# Predicted effects of nanobody edits against an ankyrin repeat protein from Clytia hemisphaerica

## The starting design

The target was an ankyrin repeat domain-containing protein from Clytia hemisphaerica; the sequence used may be one domain of it. Ankyrin repeats are common protein-interaction modules. The binder was a nanobody, a single antibody domain that reaches its target mainly through three loops, CDR1, CDR2 and CDR3. Residues in both chains are numbered sequentially along the sequences shown.

Target sequence: MRNVTLNDGTTLSFDDVWKILEEKKFAKFEEIFHQKPNIVNSLRDGGIGWTLLMWAVYKDRFDVFVHLMNYPHDFSLVDNVGWNVLHFVGYKGKVRHLEKFDQQTIEKLIDGRDIWNNTPLHYAARWNNHDVIRWLLAKGADPQLKNKDGQRPDEHDECDGVTKEIIRSFRSS

Starting binder sequence: QVQLVESGGALVQPGGSLRLSCAASGFTISDAVVRWYRQAPGKEREWVAGMTLFQGYTSYEDSVKGRFTISRDDARNTVYLQMNSLKPEDTAVYYCNVDDIDDYWGQGTQVTVSS

Folding the sequences together gives this model.
């Protein structure tokens, strides 16, 4: 779903709804949600299939992220390449994003595999997101899982020495 | 200064080909979400193609799938839309959008497919 049509016939695109959130017009977003509750799960950026919540992580808008977390998300949803929200946090997020999820949600998502069989830990490692790497490992992310290239999370060429040390030390302990 | 410039639009015959360019200056597109849109006269702007550069993913609107190809040239900081087998219904102003720091829109480039 790339657009939402309100009760008065007004049509809002994904970009229109995002701009309302980006400008912190949260009361307006709540009005839209009450008319069309499916926007939280079904409204997508048409180019890539991202939800508003995924977009909030990508844009590093923690204020928008926290507001959105008050709504009933289906966290099993993935984008067009199989990224769940933890893949986004691995790529560009922070521990503060992770702390907003309950333990059951973390357990369901933590080793999710995208279309390349990469997990959130694979992306946290590739992008050297050290605090997120530590958090994911402490919460049970499996550092032995291999992607379609046969690589474990610490085996990507872009991993720095700190990333490799964190993961390899955890694996040896 | 941040700029985004579309170019390459032209008048072509049905069945022809064009390559559109979306050149960025003042920022690097290597970590961007790039989207192509088009707007035909009297219609709303519609999504055509998208690329997530960091995921290496491309997707296309059904009516252009198999005919249009999005690609990039990191050295030129440019994204391309290769359009083959053009049809009269592809006539539109084409826009690129780059969504890394702030939403950037270009001015658009006119594509006209007419005999």
């Amino acid at each position: 779903m790339r657009n939402v049509t309100l009760n008065d016939g007004t049509t809002l695109s994904f970009d229109d709804v995002w701009k309302i959130l980006e400008e912190k017009k949260f009361a307006k977003f709540e009005e839209i949600f009450h008319q069309k509750p499916n926007i939280v799960n079904s409204l997508r950026d048409g180019g890539i299939g991202w939800t508003l919540l995924m977009w909030a992580v990508y844009k590093d808008r923690f204020d928008v992220f926290v507001h959105l977390m008050n709504y009933p998300h289906d966290f099993s949803l993935v984008d067009n390449v199989g990224w769940n929200v933890l893949h986004f946090v691995g790529y560009k997020g922070k521990v503060r994003h992770l702390e907003k999820f309950d333990q059951q949600t973390i357990e369901k998502l933590i080793d999710g595999r995208d279309i390349w069989n990469n997990t959130p830990l694979h992306y946290a490692a590739r992008w050297n997101n050290h605090d997120v790497i530590r958090w994911l490992l402490a919460k049970g992310a499996d550092p032995q899982l291999k992607n379609k290239d046969g690589q474990r999370p610490d085996e990507h060429d872009e991993c720095d020495g700190v990333t490799k040390e964190i993961i390899r030390s955890f694996r040896s302990s | 200064q941040v700029q985004l410039v579309e170019s390459g639009g032209a008048l072509v015959q049905p069945g022809g080909s064009l390559r559109l360019s979306c050149a960025a200056s003042g920022f690097t597109i290597s970590d961007a979400v790039v989207r192509w849109y088009r707007q035909a006269p009297g219609k709303e702007r519609e999504w055509v193609a998208g690329m997530t550069l960091f995921q290496g993913y491309t997707s296309y609107e059904d009516s252009v799938k198999g005919r249009f190809t999005i690609s990039r040239d990191d050295a030129r900081n440019t994204v391309y839309l290769q359009m083959n087998s053009l049809k009269p219904e592809d006539t539109a102003v084409y826009y690129c959008n780059v969504d890394d720091i702030d939403d950037y829109w270009g001015q658009g480039t006119q594509v006209t497919v007419s005999s």

Every structure and every outcome below was computed, not measured, and any of them may be mistaken.

In the starting model, the nanobody sat on a surface rich in tryptophan and tyrosine, with charged residues around it. From CDR1, the backbone of Asp31 hydrogen-bonded to the target's Tyr58, Val33 lay against the target's Ile48, Trp50, Trp55 and Tyr58, and Arg35 formed a salt bridge with the target's Asp45. In CDR2, Phe54 nestled among the target's Trp50, Tyr58, Trp83 and Tyr91. Nearby, Gln55 hydrogen-bonded to the target's Asp79, Tyr57 rested on the target's Asn80 and Val81, and the Ser59 side chain hydrogen-bonded to the backbone of the target's Gly47. In CDR3, Asp99 paired with the target's Lys59. Each candidate below was built from the best design so far and compared with it.

## 1. Leucine in place of Ser59

The first candidate carried one edit in CDR2, leucine in place of Ser59. The serine side chain had hydrogen-bonded to the backbone of the target's Gly47.

Predicted binding was far weaker, so the starting design was kept. The leucine's contacts could not be modelled with confidence. A likely reason is that leucine's nonpolar side chain cannot make the hydrogen bond that serine made.

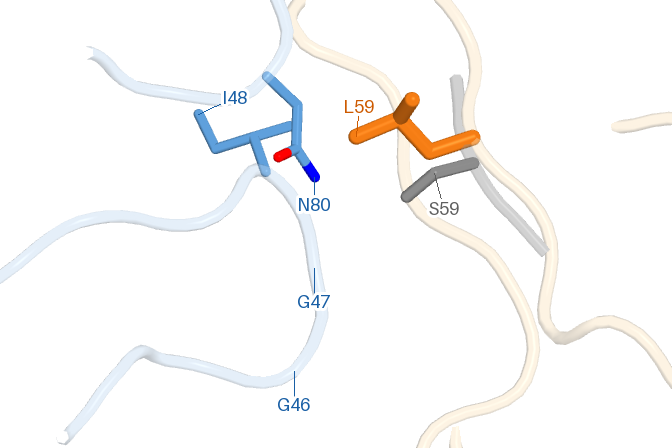
Leucine in place of Ser59 in close-up, with the old side chain gray, the new one orange and the target's Gly46, Gly47, Ile48 and Asn80 blue. Each close-up shows one of several predicted models, with close polar atoms joined by dashes; only those that persist from model to model count as bonds in the text.

## 2. Serine in place of Asp103

This edit put serine in place of Asp103 in CDR3. The aspartate had made no lasting contact with the target.

The candidate came out ahead in the prediction and became the best design so far, so Ser103 was carried forward. The serine itself only grazed the target's Lys59, but the backbones of Asp100 and Ile101 now hydrogen-bonded to that lysine. Removing one negative charge from an aspartate-rich loop may have helped it settle, though the contacts do not prove this.

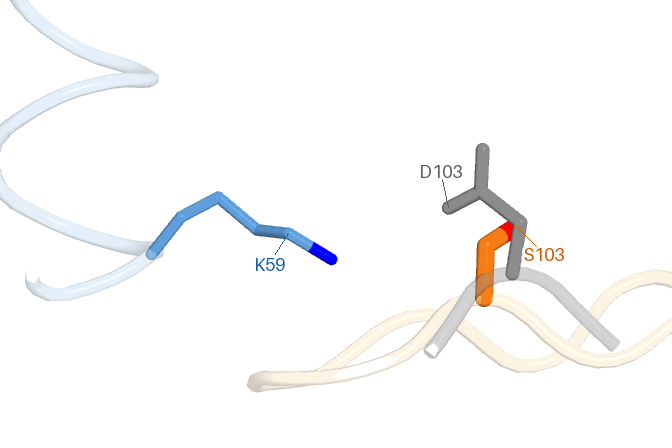
Serine in place of Asp103, shown with the target's Lys59.

## 3. Asparagine in place of Asp31

Here asparagine took the place of Asp31 in CDR1, where the aspartate's backbone hydrogen-bonded to the target's Tyr58.

The computed result was level with the best design so far, and the edit was not adopted. Asn31 kept the backbone hydrogen bond and added one to the target's Tyr91. The two side chains are close in size and both polar, which probably explains why so little changed.

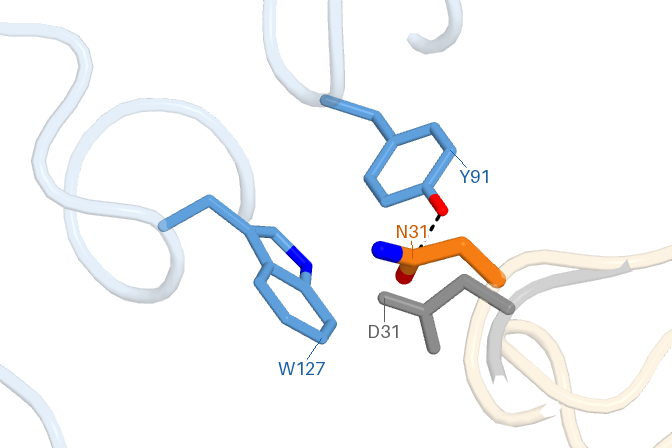
Asparagine in place of Asp31, shown with the target's Tyr91 and Trp127.

## 4. Tryptophan in place of Phe54

The edit was tryptophan in place of Phe54 in CDR2. The phenylalanine sat among the target's Trp50, Tyr58, Trp83 and Tyr91.

Computed binding went down sharply, and Phe54 stayed. No reliable placement emerged for the tryptophan. It is aromatic too, so its larger size is the likelier problem in a site already filled by phenylalanine.

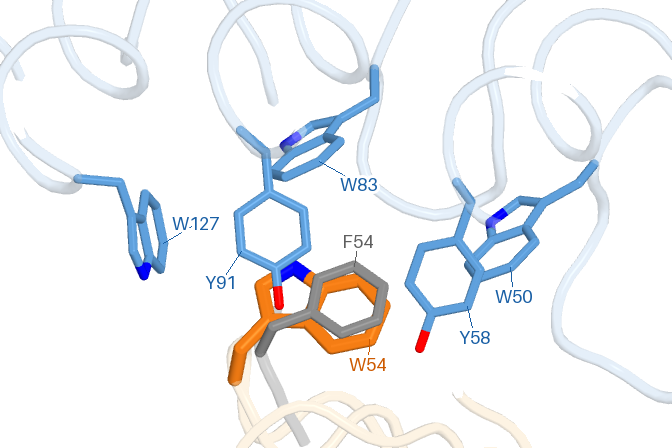
Tryptophan in place of Phe54, shown with the target's Trp50, Tyr58, Trp83, Tyr91 and Trp127.

## 5. Four edits in CDR3

This candidate combined arginine in place of Asp99, asparagine in place of Asp100, leucine in place of Ile101 and asparagine in place of Asp102. Asp99 had touched the target's Trp55, hydrogen-bonded through its backbone to Tyr58 and paired with Lys59. Asp100 had formed a salt bridge with the target's Lys92 and a backbone hydrogen bond to Lys59. Ile101 had made a similar backbone bond to Lys59, while Asp102 was only marginally in contact with it.

The candidate ranked far lower, and none of the edits was kept. The model gave no dependable contacts for the new residues. The group removed three negative charges and added a positive one near two target lysines, a plausible cause, but the edits cannot be judged separately.

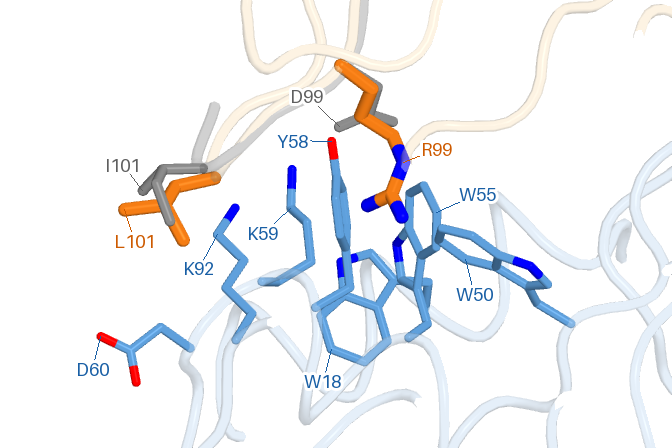
Arginine in place of Asp99 and leucine in place of Ile101, laid onto the earlier design's pose, with the target's Trp18, Trp50, Trp55, Tyr58, Lys59, Asp60 and Lys92.

## 6. Alanine in place of Phe54

Position 54 was edited again, this time with alanine in place of Phe54 and its cluster of target aromatics.

The edit was expected to reduce affinity greatly, and the best design so far did not change. The alanine's position was too uncertain to describe. Its small side chain probably cannot fill the space that the phenylalanine ring occupied.

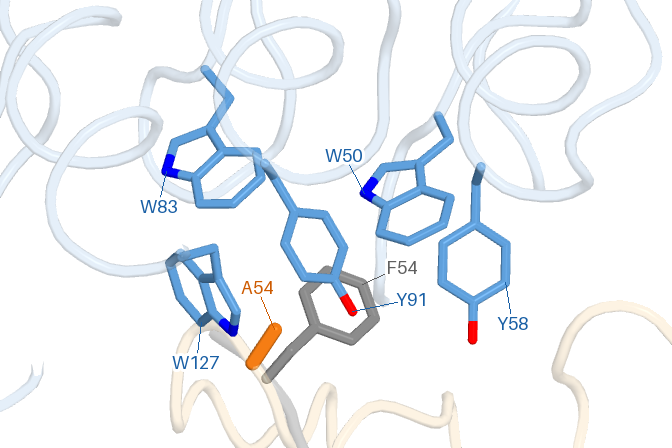
Alanine in place of Phe54, shown with the target's Trp50, Tyr58, Trp83, Tyr91 and Trp127.

## 7. Four edits across CDR2 and CDR3

The edits were leucine in place of Phe54, arginine in place of Tyr57, tryptophan in place of Ser59 and arginine in place of Asp100. Phe54 held its aromatic site, Tyr57 lay on the target's Asn80 and Val81, Ser59 bonded to the backbone of Gly47, and Asp100 paired with Lys92 while its backbone bonded to Lys59.

This candidate fell far behind in the prediction, and all four original residues were retained. None of the replacements could be placed with confidence. Losing the aromatic ring at position 54 may have contributed, but the group does not show which edit mattered.

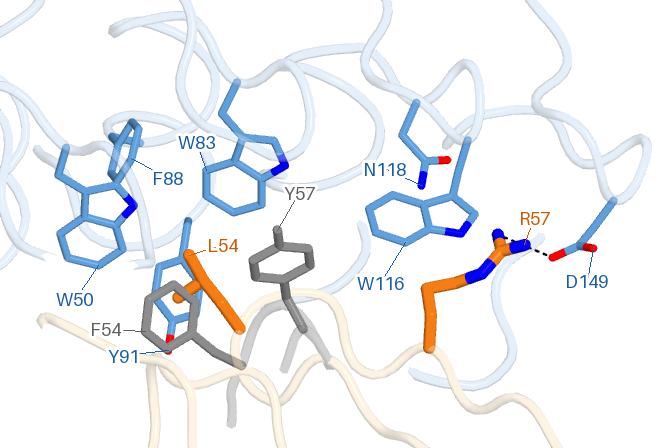
Leucine in place of Phe54 and arginine in place of Tyr57, shown with the target's Trp50, Trp83, Phe88, Tyr91, Trp116, Asn118 and Asp149.

## 8. Four edits, including position 103 again

This candidate had leucine in place of Thr52, isoleucine in place of Leu53, glycine in place of Asp100 and aspartate in place of Ser103. Thr52 touched the target's Ile48, and Leu53 had no lasting contact. Asp100 bonded to Lys59 and Lys92, and Ser103 lightly touched Lys59.

Predicted binding was weaker, and the edits were dropped. Leu52 reached the target's Trp50 as well as Ile48, but Gly100 made only a slight contact with Trp55, and neither Ile53 nor Asp103 made a lasting one. Elsewhere, Gln55 lost its hydrogen bond to the target's Asp79. Glycine has no side chain to pair with Lys92, one possible cost among several that cannot be separated.

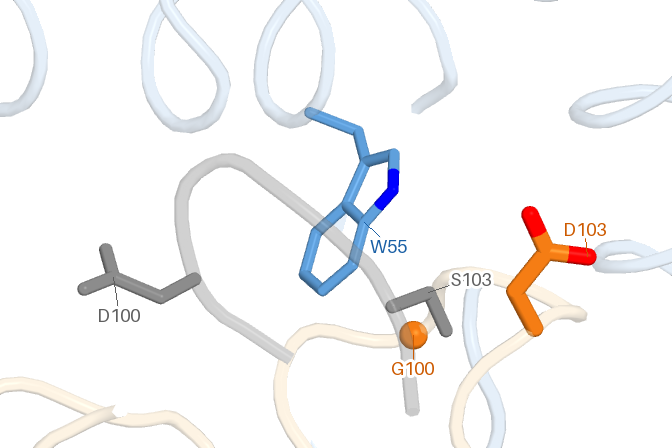
Glycine in place of Asp100 and aspartate in place of Ser103, with the old binder laid onto the new pose and the target's Trp55 drawn.

## 9. Valine in place of Thr52

Valine was put in place of Thr52 in CDR2, which had rested on the target's Ile48.

The edit was expected to enhance affinity, and Val52 was carried forward in the new best design so far. It touched both Ile48 and Trp50 of the target, although Val33 lost contact with Trp55 and Asp100 lost its salt bridge with Lys92. Valine is less polar than threonine, which probably suits these nonpolar neighbors.

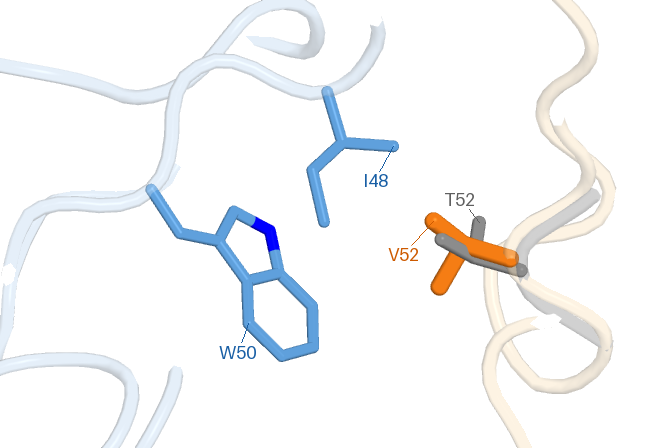
Valine in place of Thr52, shown with the target's Ile48 and Trp50.

## 10. Valine in place of Asp99

In CDR3, valine took the place of Asp99, which touched the target's Trp55, bonded through its backbone to Tyr58 and paired with Lys59.

The candidate came out behind in the prediction, and Asp99 was kept. Val99 still lay on Trp55 and Lys59 and kept the backbone bond, while Arg35 and Tyr37 gained contacts with the target's Asp15. However, the backbone bond from Asp100 to Lys59 disappeared. Valine carries no charge to pair with Lys59, which probably accounts for part of the loss.

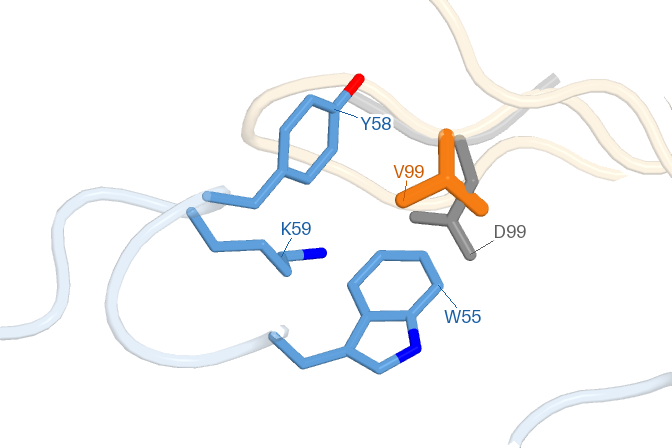
Valine in place of Asp99, shown with the target's Trp55, Tyr58 and Lys59.

## 11. Four edits across all three loops

This candidate had tyrosine in place of Asp31, alanine in place of Val33, arginine in place of Tyr57 and arginine in place of Asp100. Asp31 bonded to the target's Tyr58 and Tyr91, and Val33 lay on Trp50 and Tyr58. Tyr57 touched Ile48, Asn80 and Val81 and hydrogen-bonded to Asn80, while the backbone of Asp100 bonded to Lys59.

It ranked far lower, and nothing was carried forward. The new contacts could not be resolved. Replacing the aromatic Tyr57 with a charged residue may have hurt, but the other three edits confuse the picture.

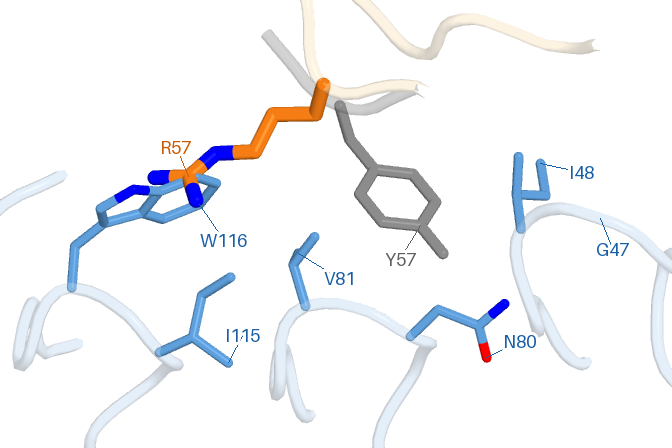
Arginine in place of Tyr57, laid onto the earlier design's pose, with the target's Gly47, Ile48, Asn80, Val81, Ile115 and Trp116.

## 12. Isoleucine in place of Tyr57

This single edit put isoleucine in place of Tyr57, which touched the target's Ile48, Asn80 and Val81 and hydrogen-bonded to Asn80.

Computed binding dropped by a large margin, so Tyr57 remained. Ile57 still met Ile48 and Val81 but lost Asn80 entirely. Isoleucine has no polar group in its side chain to replace that hydrogen bond, a likely cause.

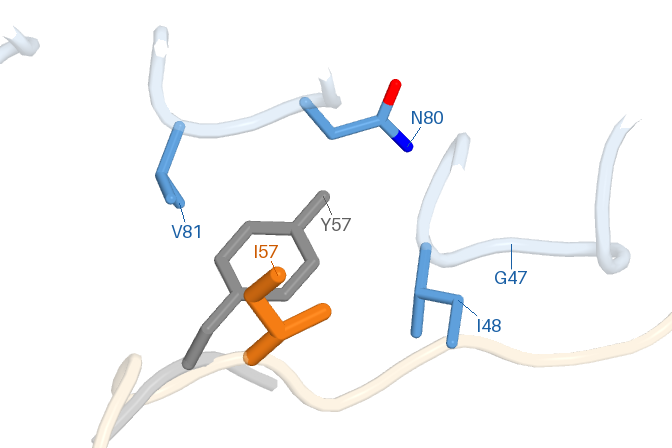
Isoleucine in place of Tyr57, shown with the target's Gly47, Ile48, Asn80 and Val81.

## 13. Three edits in CDR1 and one in CDR3

The edits were leucine in place of Ile29, arginine in place of Ser30, asparagine in place of Asp31 and threonine in place of Asp100. Ile29 and Ser30 had no lasting contact. Asp31 bonded to the target's Tyr58 and Tyr91, and the backbone of Asp100 bonded to Lys59.

Predicted binding was stronger, and all four edits entered the new best design so far. Arg30 now lay against the target's Trp127 and formed a salt bridge with Glu158. Asn31 and Thr100 kept the bonds of their predecessors, and Leu29 stayed out of contact. The opposite charges of Arg30 and Glu158 offer a plausible reason, but Arg30 was not tested alone.

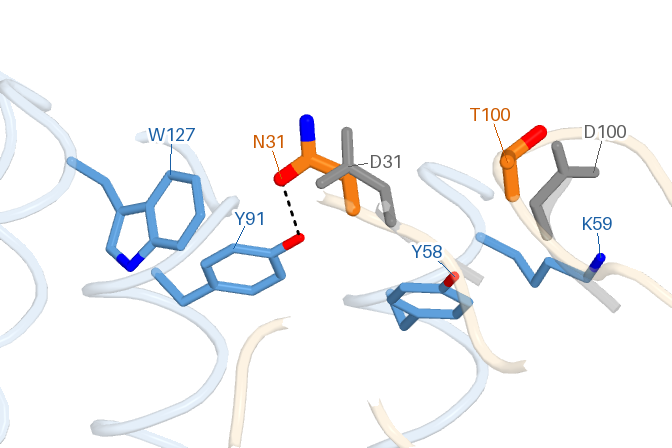
Asparagine in place of Asp31 and threonine in place of Asp100, shown with the target's Tyr58, Lys59, Tyr91 and Trp127.

## 14. Four edits across CDR1 and CDR2

This candidate had serine in place of Asn31, threonine in place of Val33, lysine in place of Arg35 and glutamate in place of Gln55. Asn31 bonded to the target's Tyr58 and Tyr91, and Val33 lay on Trp50 and Tyr58. Arg35 paired with Asp45, while Gln55 bonded to Asp79 and touched Val81 and Trp83.

The group was expected to reduce affinity greatly and was rejected. Its contacts were left unresolved. Glutamate would bring a negative charge close to the target's Asp79, a possible source of repulsion, but no single edit can be blamed.

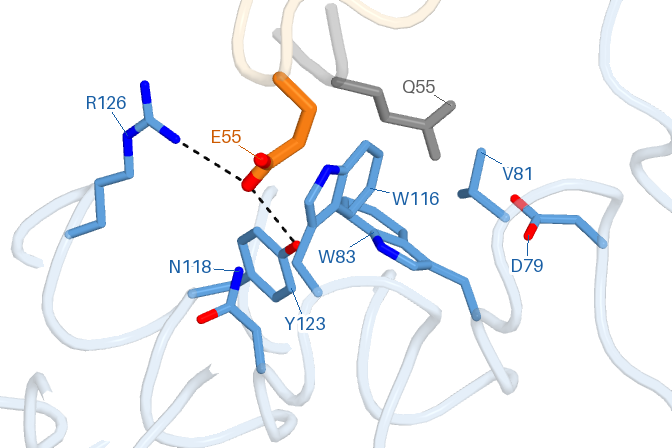
Glutamate in place of Gln55, shown with the target's Asp79, Val81, Trp83, Trp116, Asn118, Tyr123 and Arg126.

## 15. Tryptophan in place of Asp99

Position 99 was revisited with tryptophan in place of Asp99, which still touched Trp55, bonded through its backbone to Tyr58 and paired with Lys59.

The candidate ranked far lower, and Asp99 stayed. Trp99 lay on Trp55 and Lys59 and kept the backbone bond, and Arg35 gained a salt bridge with the target's Asp15. The lost charge pairing with Lys59 is a likely factor, but these contacts do not fully explain so large a drop.

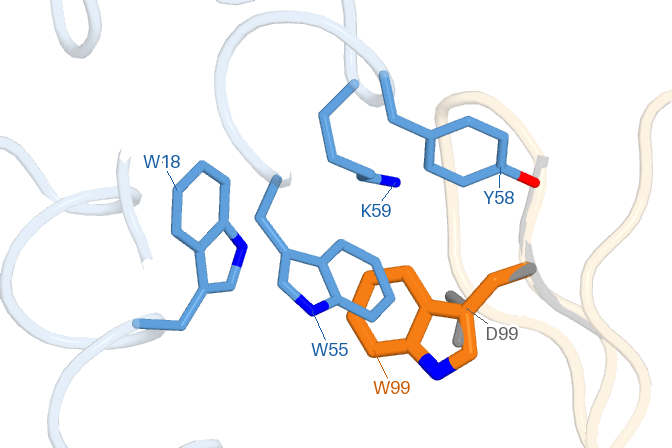
Tryptophan in place of Asp99, shown with the target's Trp18, Trp55, Tyr58 and Lys59.

## 16. Leucine in place of Gln55

Leucine was put in place of Gln55, which hydrogen-bonded to the target's Asp79 and touched Val81 and Trp83.

Computed binding went down, and Gln55 was retained. Leu55 met the target's Trp83, Trp116 and Tyr123, but Arg30 lost Trp127, Asn31 lost its bond to Tyr91 and Val52 lost Trp50. Leucine's nonpolar side chain cannot replace the bond to Asp79, which probably contributed.

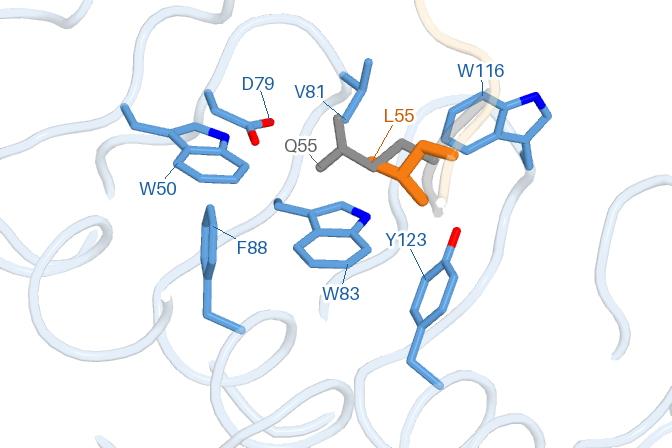
Leucine in place of Gln55, shown with the target's Trp50, Asp79, Val81, Trp83, Phe88, Trp116 and Tyr123.

## The final design

The overall best was the candidate from section 13. It carried Leu29, Arg30, Asn31, Val52, Thr100 and Ser103, and its predicted binding was far stronger than that of the starting design. Its modelled interface was only moderately certain.

Final binder sequence: QVQLVESGGALVQPGGSLRLSCAASGFTLRNAVVRWYRQAPGKEREWVAGMVLFQGYTSYEDSVKGRFTISRDDARNTVYLQMNSLKPEDTAVYYCNVDTIDSYWGQGTQVTVSS

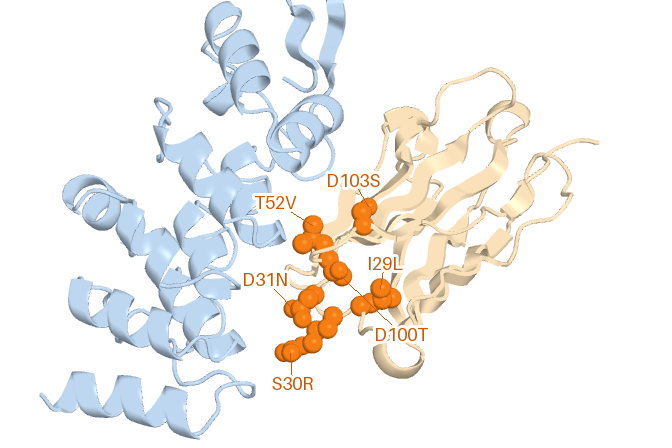
The whole final complex, with the target pale blue, the binder pale orange and the side chains that differ from the start as orange spheres.

## What this target wants from a binder

The predictions favored a phenylalanine at position 54, set among the target's Trp50, Tyr58, Trp83 and Tyr91. Tryptophan and alanine each fell far behind there, so both ring and size seem to matter. Beside it, they favored side chains that can hydrogen-bond: Tyr57 toward Asn80, Gln55 toward Asp79 and Ser59 toward the backbone of Gly47. Nonpolar replacements tested singly at these three positions all lost ground.

At position 52, a small nonpolar valine was preferred over threonine beside Ile48 and Trp50. In CDR3, the predictions favored a negative charge at position 99, facing Lys59; valine and tryptophan both kept contacts there and still ranked lower. Position 103 did better as serine than as aspartate, so more negative charge in this loop was not always helpful.

Other lessons are less certain. Arg30, near Trp127 and Glu158, looks promising but was tested only within a group. At position 31, asparagine and aspartate were nearly equivalent when compared directly. Val33 and Arg35 were changed only in groups that failed, so keeping them is the cautious choice. Position 100 met Lys59 through its backbone, and threonine was accepted there as part of a group.

The predictions advise against resizing Phe54, giving up the polar groups at positions 55, 57 and 59, or removing the charge at position 99. Arginine at positions 99 and 100, near the target's lysines, also appeared only in losing groups, so it is best treated with suspicion, not ruled out.